# Fitting a minibinder to tRNA pseudouridine synthase A

How does a small helical protein grip a surface made mostly of loops and rich in charged and polar side chains? Such groups are already well served by water, so a binder must repay the cost of burying them with hydrogen bonds, salt bridges or close packing. This site on bacterial tRNA pseudouridine synthase A poses that problem.

Target sequence: MQANAQDFSATIGDTQTRRFKCVVAYDGTDFCGWQSQLGGGSIQDYIEEKLYEILKVKVRIQGSGRTDAGVHARGQVFHFDAIWKHSADSLLKAMRAGGDLTVQFLSLEEVSADFHARFSVVGKRYIYRISKQYAMPEFARYTWSLGGRSLDIDAMKNASKIFIGTHDFKAFSANRGNGIKEDTIKTIYKFDIQDLGDEILIITEGSGYLYKMVRLLVGAIIQCGNGRLSAEKIANVLNAKERTNIFQVAPAKGLFLDCVFYK

Starting binder sequence: MMTDEERVEEIKDDIAFLLRKFGGGGLDESAFADNEEAFERARREVLDSAADEFDKEDGAQVREYVKRAVEEVREEYRRRRRR

In silico complex, binder last:
Amino acid sequence: MQANAQDFSATIGDTQTRRFKCVVAYDGTDFCGWQSQLGGGSIQDYIEEKLYEILKVKVRIQGSGRTDAGVHARGQVFHFDAIWKHSADSLLKAMRAGGDLTVQFLSLEEVSADFHARFSVVGKRYIYRISKQYAMPEFARYTWSLGGRSLDIDAMKNASKIFIGTHDFKAFSANRGNGIKEDTIKTIYKFDIQDLGDEILIITEGSGYLYKMVRLLVGAIIQCGNGRLSAEKIANVLNAKERTNIFQVAPAKGLFLDCVFYK
Amino acid sequence: MMTDEERVEEIKDDIAFLLRKFGGGGLDESAFADNEEAFERARREVLDSAADEFDKEDGAQVREYVKRAVEEVREEYRRRRRR
């Protein structure tokens, strides 16, 4: 018998593939983004290596969506399939052990095969942080410092109302250059501008966001706040449904993927 | 990183997931083989996802992977039904 351990029944815990949903936070500063690239250095690479160390097999993870180089997350979500004979809590503890604190696994739960971290998404929340002056050094990686530029906050709040609802947001997207036509119709449910004194927070929730879309929306709002764009111009460009070079792309370091919504 | 074959297999899993999502709740998968609306929706969702992932890859190659994955998944369901 070339016998291996094949017997009449594989025990459920030892041979059944299980799907896990993980919520993860990360400081994106020193990573080349969420998505694996040639040469390594992504959040995905870090997580897959960690899982390989624990599981002793290659595990492919799938995230809810890509974050660009330097973009942070407070609640990115991914799933993976693995054989694991212990509790989800024991796997989470193993994932947290000995790790780089700039990537923190917040929760892990077993989910059904009807869950998909990307395709089950019903919405996302982003937070963008702006410092009116220069942020202190310990915060400078996590906020866009404007250096004392004057901002008309009421103009910014009025202009942001333009984004609410369902629109073709092509004007607020970058081209990835891969030749694939994408669906540019998105819905923004919330685009709140909170003046906190030294800091401005922008909180946006939507059905989904195009490449660099949040950073372009924030850039346009700041240009409105400093008098370089009118709300009317922003509305006209949105309705023209064409990519343009007139918007500043807000720096990645101020952007946080805060939460991913599922049913 | 991933071979062509590994990429096609990942896409096939995505297509199968989306067929269950679009094709009526997933209890009787034998009906999927001829549901052209569900396949087209799944194809477009996977291509939209790929637009997010494939900065530097040739879009024609990605479209070919998706085409192959759709064909293989459809044929797999046809085989199940013929039994």

All structures and binding outcomes here are computed predictions, with nothing measured in an experiment. Each variant is made from the current lead, the best design so far, and compared with it.

## 1. D55I

Problem: What is the binding outcome of D55I?

Solution: No meaningful shift is predicted. Asp55, in a binder loop, forms a salt bridge with target Arg66, whereas isoleucine rests against target Gln37 and Arg66. Binder Glu6 also loses its bridge to target Lys58. Packing may roughly repay the lost charge pairing. The starting design stays.

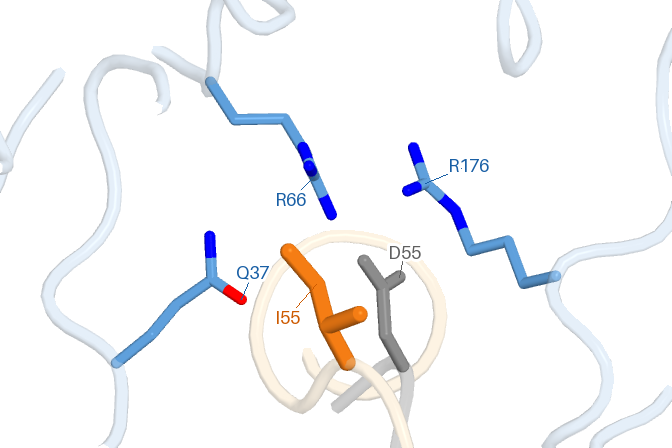
D55I with the old side chain in gray, the new one in orange, and target Gln37, Arg66 and Arg176 in blue. In every panel, a dashed line is a polar contact in that particular model; the discussion ignores those that don't recur across predictions.

## 2. F17R/V62M

Problem: Is F17R/V62M expected to enhance or reduce affinity?

Solution: It is expected to reduce it greatly. In helix 1, Phe17 nestles against target Asp114, Phe115, His116 and Phe119, while Val62 in helix 4 meets target Ile180. The variant cannot be placed reliably and is dropped. Lost aromatic packing is a plausible cause, but neither mutation is tested alone.

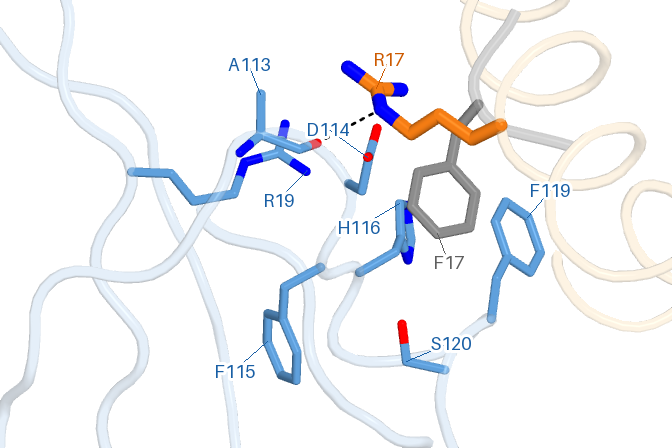
F17R with target Asp114, Phe115, His116 and Phe119.

## 3. M2Q/L18R/K21N

Problem: Does M2Q/L18R/K21N bind more tightly than the current lead?

Solution: No, far less tightly, by prediction. In the lead, loop residue Met2 lies against target Arg60, and helix 1 engages target Phe119 through Leu18 packing and a hydrogen bond from Lys21 to its backbone. The variant has no dependable bound structure to show which change matters. The lead stands.

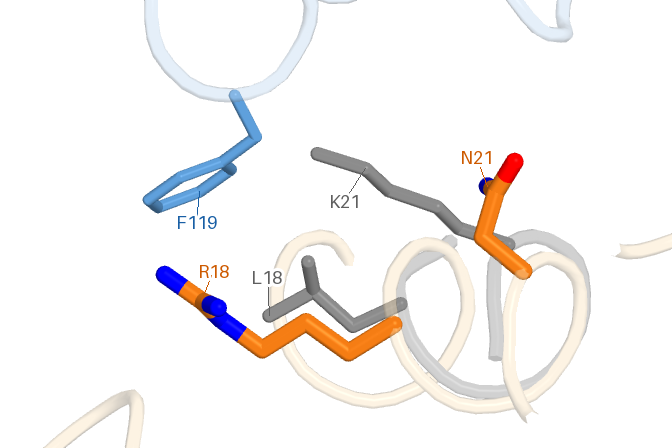
L18R and K21N beside target Phe119.

## 4. D48E/E53M

Problem: Could D48E/E53M give the binder a tighter hold?

Solution: Yes, a tighter hold is predicted. Both positions are in helix 3. Glu48 keeps the hydrogen bond to the backbone of target Asp183 and reaches target Glu182, despite their like charges. Met53 retains contact with target Gln35, adds packing against Arg118 and bonds through its backbone to Gln37. Broader contact may explain the gain, and both mutations carry forward.

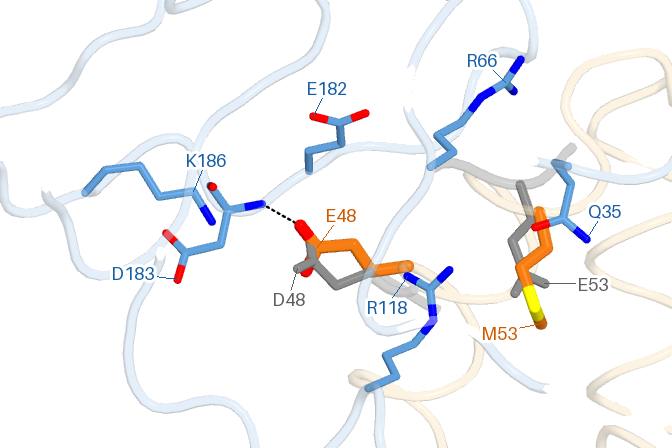
D48E/E53M with target Gln35, Arg118, Glu182 and Asp183.

## 5. E45H/E48Y

Problem: How does E45H/E48Y affect recognition of the target?

Solution: Predicted recognition suffers badly. Position 45 in helix 3 only grazes target Phe119, before and after. Tyr48 spreads across target Lys181, Glu182 and Asp183 but forfeits the backbone hydrogen bond, which bulk may be unable to replace. Neither mutation is kept.

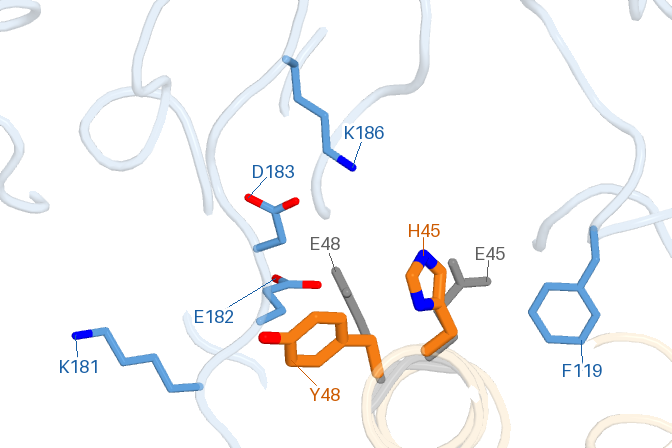
E45H/E48Y with target Phe119, Lys181, Glu182 and Asp183.

## 6. S49R/A51V

Problem: What does S49R/A51V do to binding?

Solution: A large reduction is predicted. In helix 3, Arg49 loses serine's hydrogen bond to target Arg118 and puts a like charge beside it. Val51 touches more of the target but loses the backbone bond to target Asn178. Binder Asp52 and Val62 also lose contacts, suggesting that the larger side chains fit poorly. The lead is unchanged.

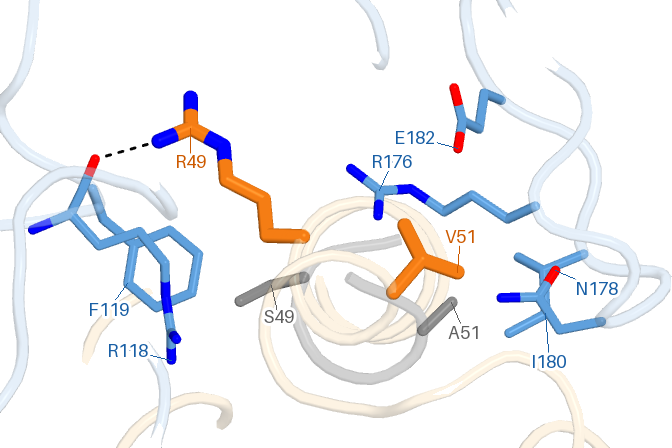
S49R/A51V with target Arg118, Phe119, Asn178 and Ile180.

## 7. E10Y/D52Y

Problem: Should E10Y/D52Y enhance affinity or reduce it?

Solution: It is expected to reduce it. Tyr10 in helix 1 gains packing against target Arg60 and Gln62. Tyr52 in helix 3 keeps aspartate's packing but gives up salt bridges to target Arg118 and Arg176. That loss probably dominates, even though binder Asp14 now pairs with Arg118. The variant is set aside.

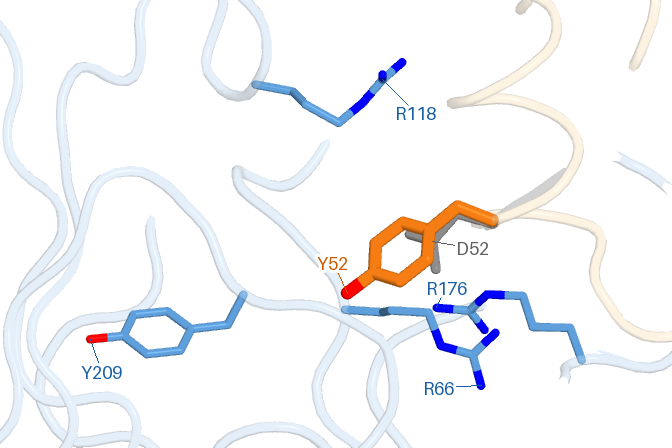
D52Y among target Arg66, Arg118 and Arg176.

## 8. F17K/L18M/K21L

Problem: Does F17K/L18M/K21L bind more tightly than the current lead?

Solution: No, modelled binding is much weaker. These helix 1 positions all contact target Phe119 in the lead. The mutations remove an aromatic ring and lysine's hydrogen-bond donor, and no trustworthy placement emerges, so their separate costs are unknown. The lead stays.

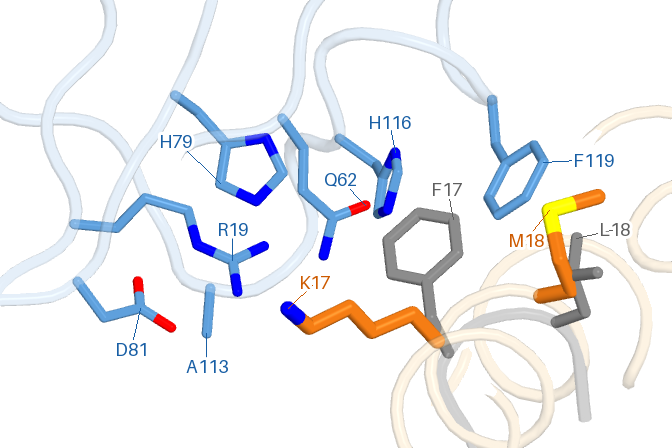
F17K and L18M with target Arg19, His116 and Phe119.

## 9. D14N

Problem: Could D14N tighten the binder's hold?

Solution: Yes, the computed hold is tighter. Like aspartate, Asn14 in helix 1 hydrogen-bonds to target Gln62 and His116 and lies against Phe119. Binder Ser49 loses its bond to target Arg118, so the contacts do not explain the gain. A neutral amide may simply cost less to bury than a carboxylate. D14N joins the lead.

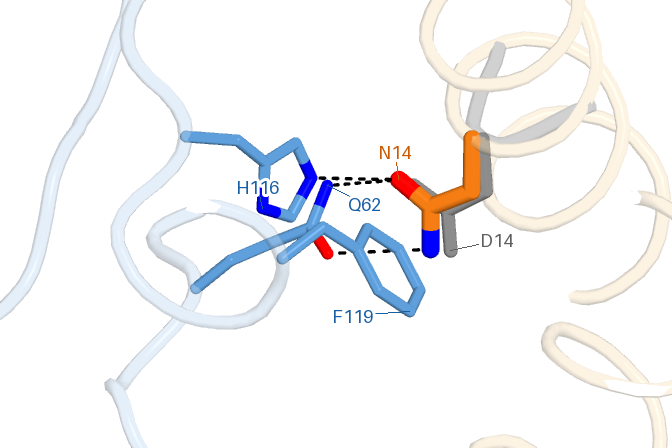
D14N with target Gln62, His116 and Phe119.

## 10. F17N/E48R

Problem: What effect does F17N/E48R have on recognition?

Solution: Recognition is predicted to suffer severely. Asn17 lacks the ring that lies against target His116 and Phe119, while Arg48 reverses the charge beside target Glu182. That reversal looks attractive on paper, yet the variant finds no convincing bound arrangement and is discarded.

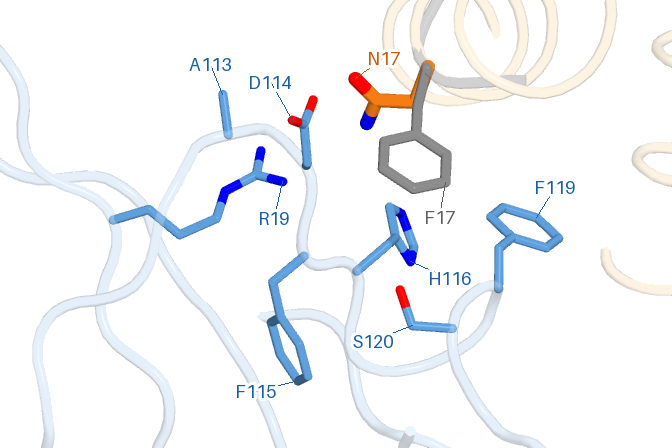
F17N, laid onto the earlier design's pose, with target Asp114, Phe115, His116 and Phe119.

## 11. F17H/M53G

Problem: What is the binding outcome of F17H/M53G?

Solution: A predicted reduction. His17 preserves much of phenylalanine's packing but misses target Phe115. Gly53 only brushes target Gln35, and binder Lys56 leaves target Gln37. Keeping a flat ring may explain why the loss is milder than with earlier Phe17 replacements. The lead remains.

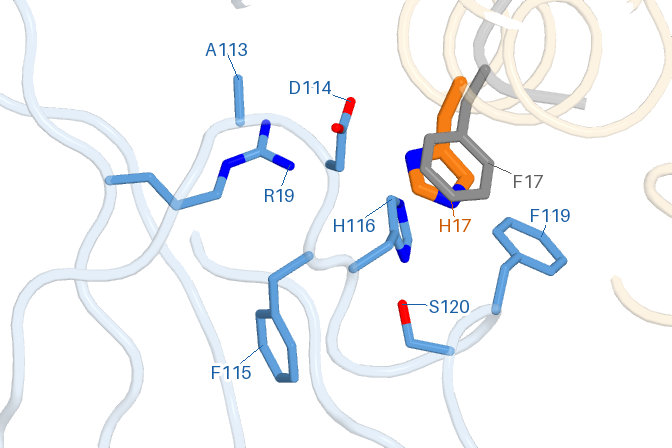
F17H with target Asp114, Phe115, His116 and Phe119.

## 12. N14H/E48R/R63E

Problem: Is N14H/E48R/R63E expected to be affinity-enhancing or affinity-reducing?

Solution: It is expected to be strongly reducing. His14 still meets target Phe119 but loses the bonds to Gln62 and His116. Binder positions 48 and 63 (helix 4) release the target backbone at Asp183 and Gly179. The binder shifts, and new salt bridges to target Arg19 and Arg60 apparently fail to compensate. Nothing carries forward.

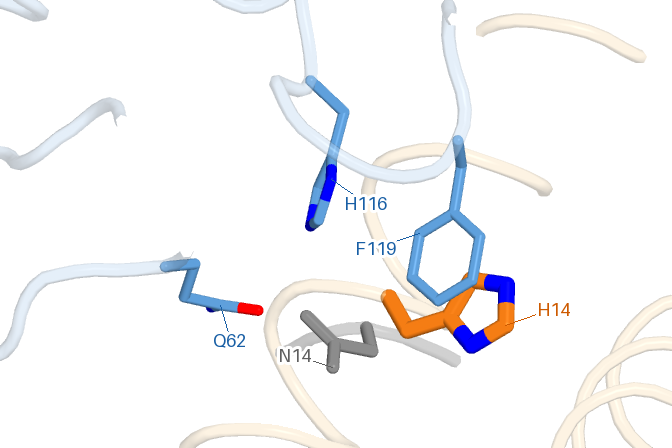
N14H with target Gln62, His116 and Phe119.

## 13. F17L/A51L

Problem: Does F17L/A51L bind more tightly than the current lead?

Solution: No, it is predicted to bind far less tightly. The binder moves, leaving Leu17 just skimming target Asp114 and His116, and Leu51 scarcely reaching target Ile180, where alanine packs. Both replacements are nonpolar, so shape seems to matter beyond hydrophobicity. The lead is retained.

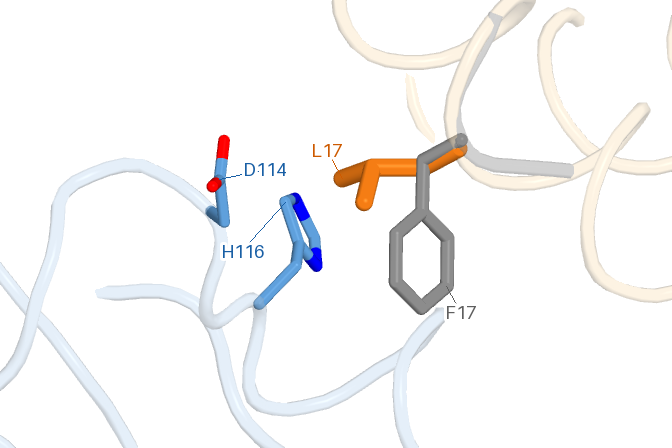
F17L with target Asp114 and His116, the old binder laid onto the new pose.

## 14. D55I/K56D

Problem: Could D55I/K56D give a firmer hold?

Solution: Yes, the modelled hold is firmer. Ile55 trades polar bonds with target Gln37 and Arg66 for packing against Arg66, Arg176 and Tyr211. Its loop neighbour Asp56 stays against target Gln37, and binder Glu48 gains a salt bridge to target Arg176. D55I alone is neutral in variant 1, so the gain may depend on K56D, which offsets the lost negative charge, or on intervening mutations. Both are kept.

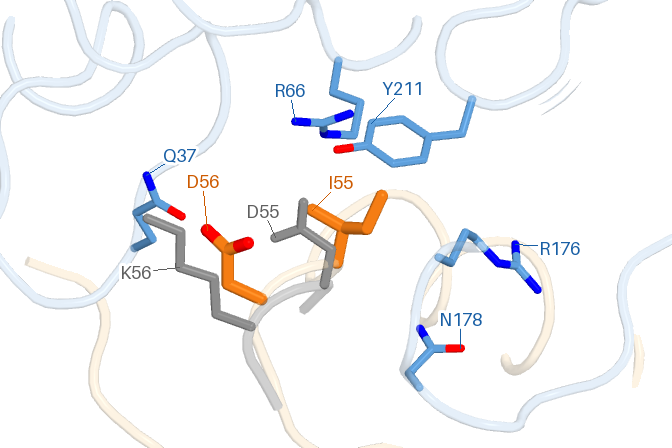
D55I/K56D with target Gln37, Arg66, Arg176 and Tyr211.

## 15. A51G/Y77L

Problem: How does A51G/Y77L change recognition?

Solution: Predicted recognition looks essentially the same. Gly51 keeps a backbone bond to target Asn178 but loses packing against Ile180, suggesting that alanine's methyl group is dispensable. Position 77 in helix 4 makes no lasting target contact either way. The lead stands.

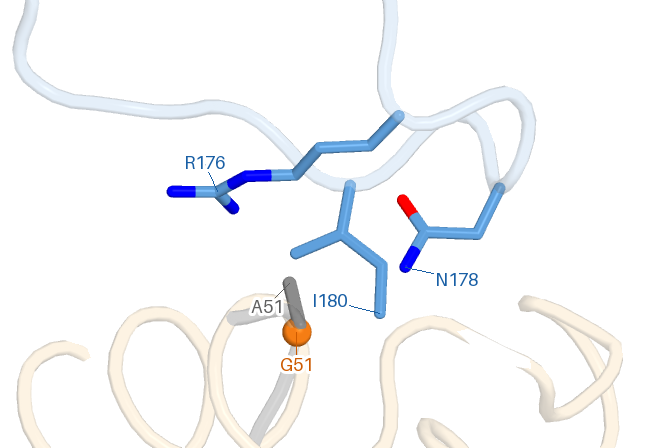
A51G with target Arg176, Asn178 and Ile180.

## 16. E10R/L27Y

Problem: What happens to binding with E10R/L27Y?

Solution: No meaningful shift is computed. Position 10 leaves target Gln62 for Arg60, now a like charge, while loop position 27 stays out of steady contact. The binder repositions, gaining a salt bridge from Asp52 to target Arg66 and losing one from Glu48 to target Arg176. Such exchanges may cancel. Neither mutation is adopted.

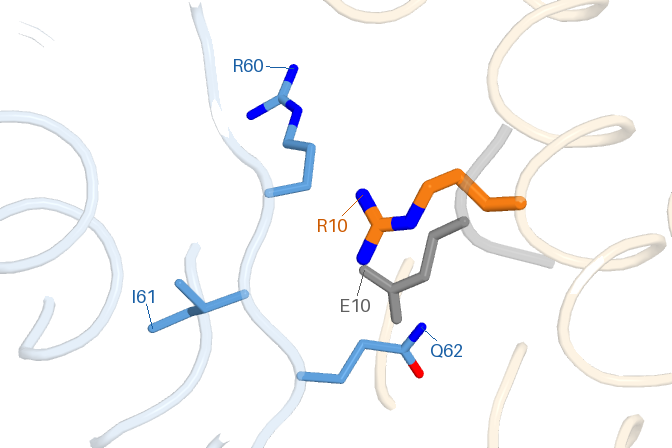
E10R with target Arg60, Ile61 and Gln62.

## 17. E10W/F32L/M53E

Problem: Is E10W/F32L/M53E expected to enhance or reduce affinity?

Solution: It is expected to enhance it. Trp10 keeps contact with target Gln62, and position 32 in helix 2 stays off the interface. The restored Glu53 exchanges methionine's packing for a salt bridge to target Arg60 and hydrogen bonds to Gln44 and Gln35. Glu53 lacks these bonds in the starting design, so its value may depend on context, although no mutation is isolated here. All three are kept.

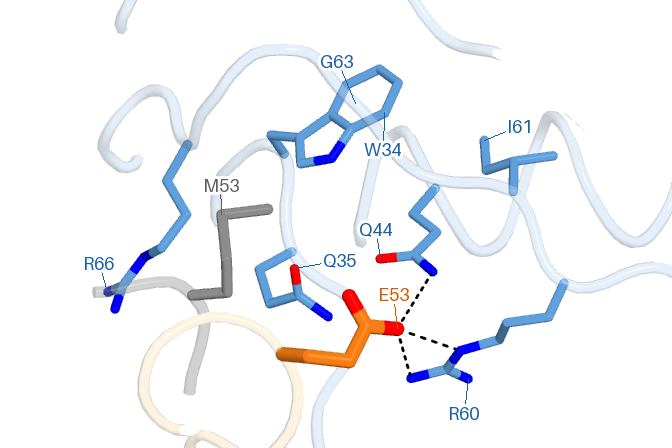
M53E with target Gln35, Gln44 and Arg60.

## The resulting design

Variant 17 is the best overall, with a confidently modelled interface and predicted binding far better than at the start. Its net mutations are E10W/D14N/F32L/D48E/D55I/K56D.

Final binder sequence: MMTDEERVEWIKDNIAFLLRKFGGGGLDESALADNEEAFERARREVLESAADEFIDEDGAQVREYVKRAVEEVREEYRRRRRR

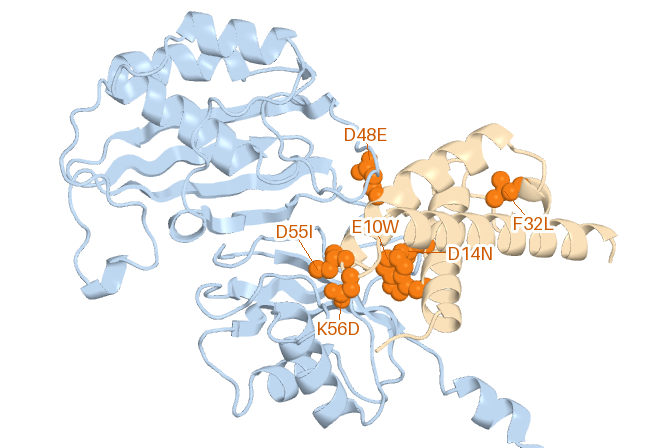
The final complex, with the target pale blue, the binder pale orange and side chains that differ from the start as orange spheres.

## What this target wants from a binder

On helix 1, the predictions favor phenylalanine at 17 against the target loop around His116 and Phe119, supported by Leu18 and Lys21. Every variant replacing Phe17 fares worse, although each carries other mutations. Position 14 suits a neutral amide bonding to target Gln62 and His116, the only gain traced to a single mutation.

On helix 3, they favor aspartate at 52 facing target Arg66, Arg118 and Arg176, glutamate at 48 reaching the backbone of target Asp183, and small residues at 49 and 51. Binder position 53 can pack as methionine or pair charges as glutamate. The following loop does best with nonpolar Ile55 beside acidic Asp56, while position 10 accepts varied side chains.

The predictions argue against removing the ring at binder position 17, enlarging 49 and 51, or trading the polar bonds at 14, 48 and 52 for bulk.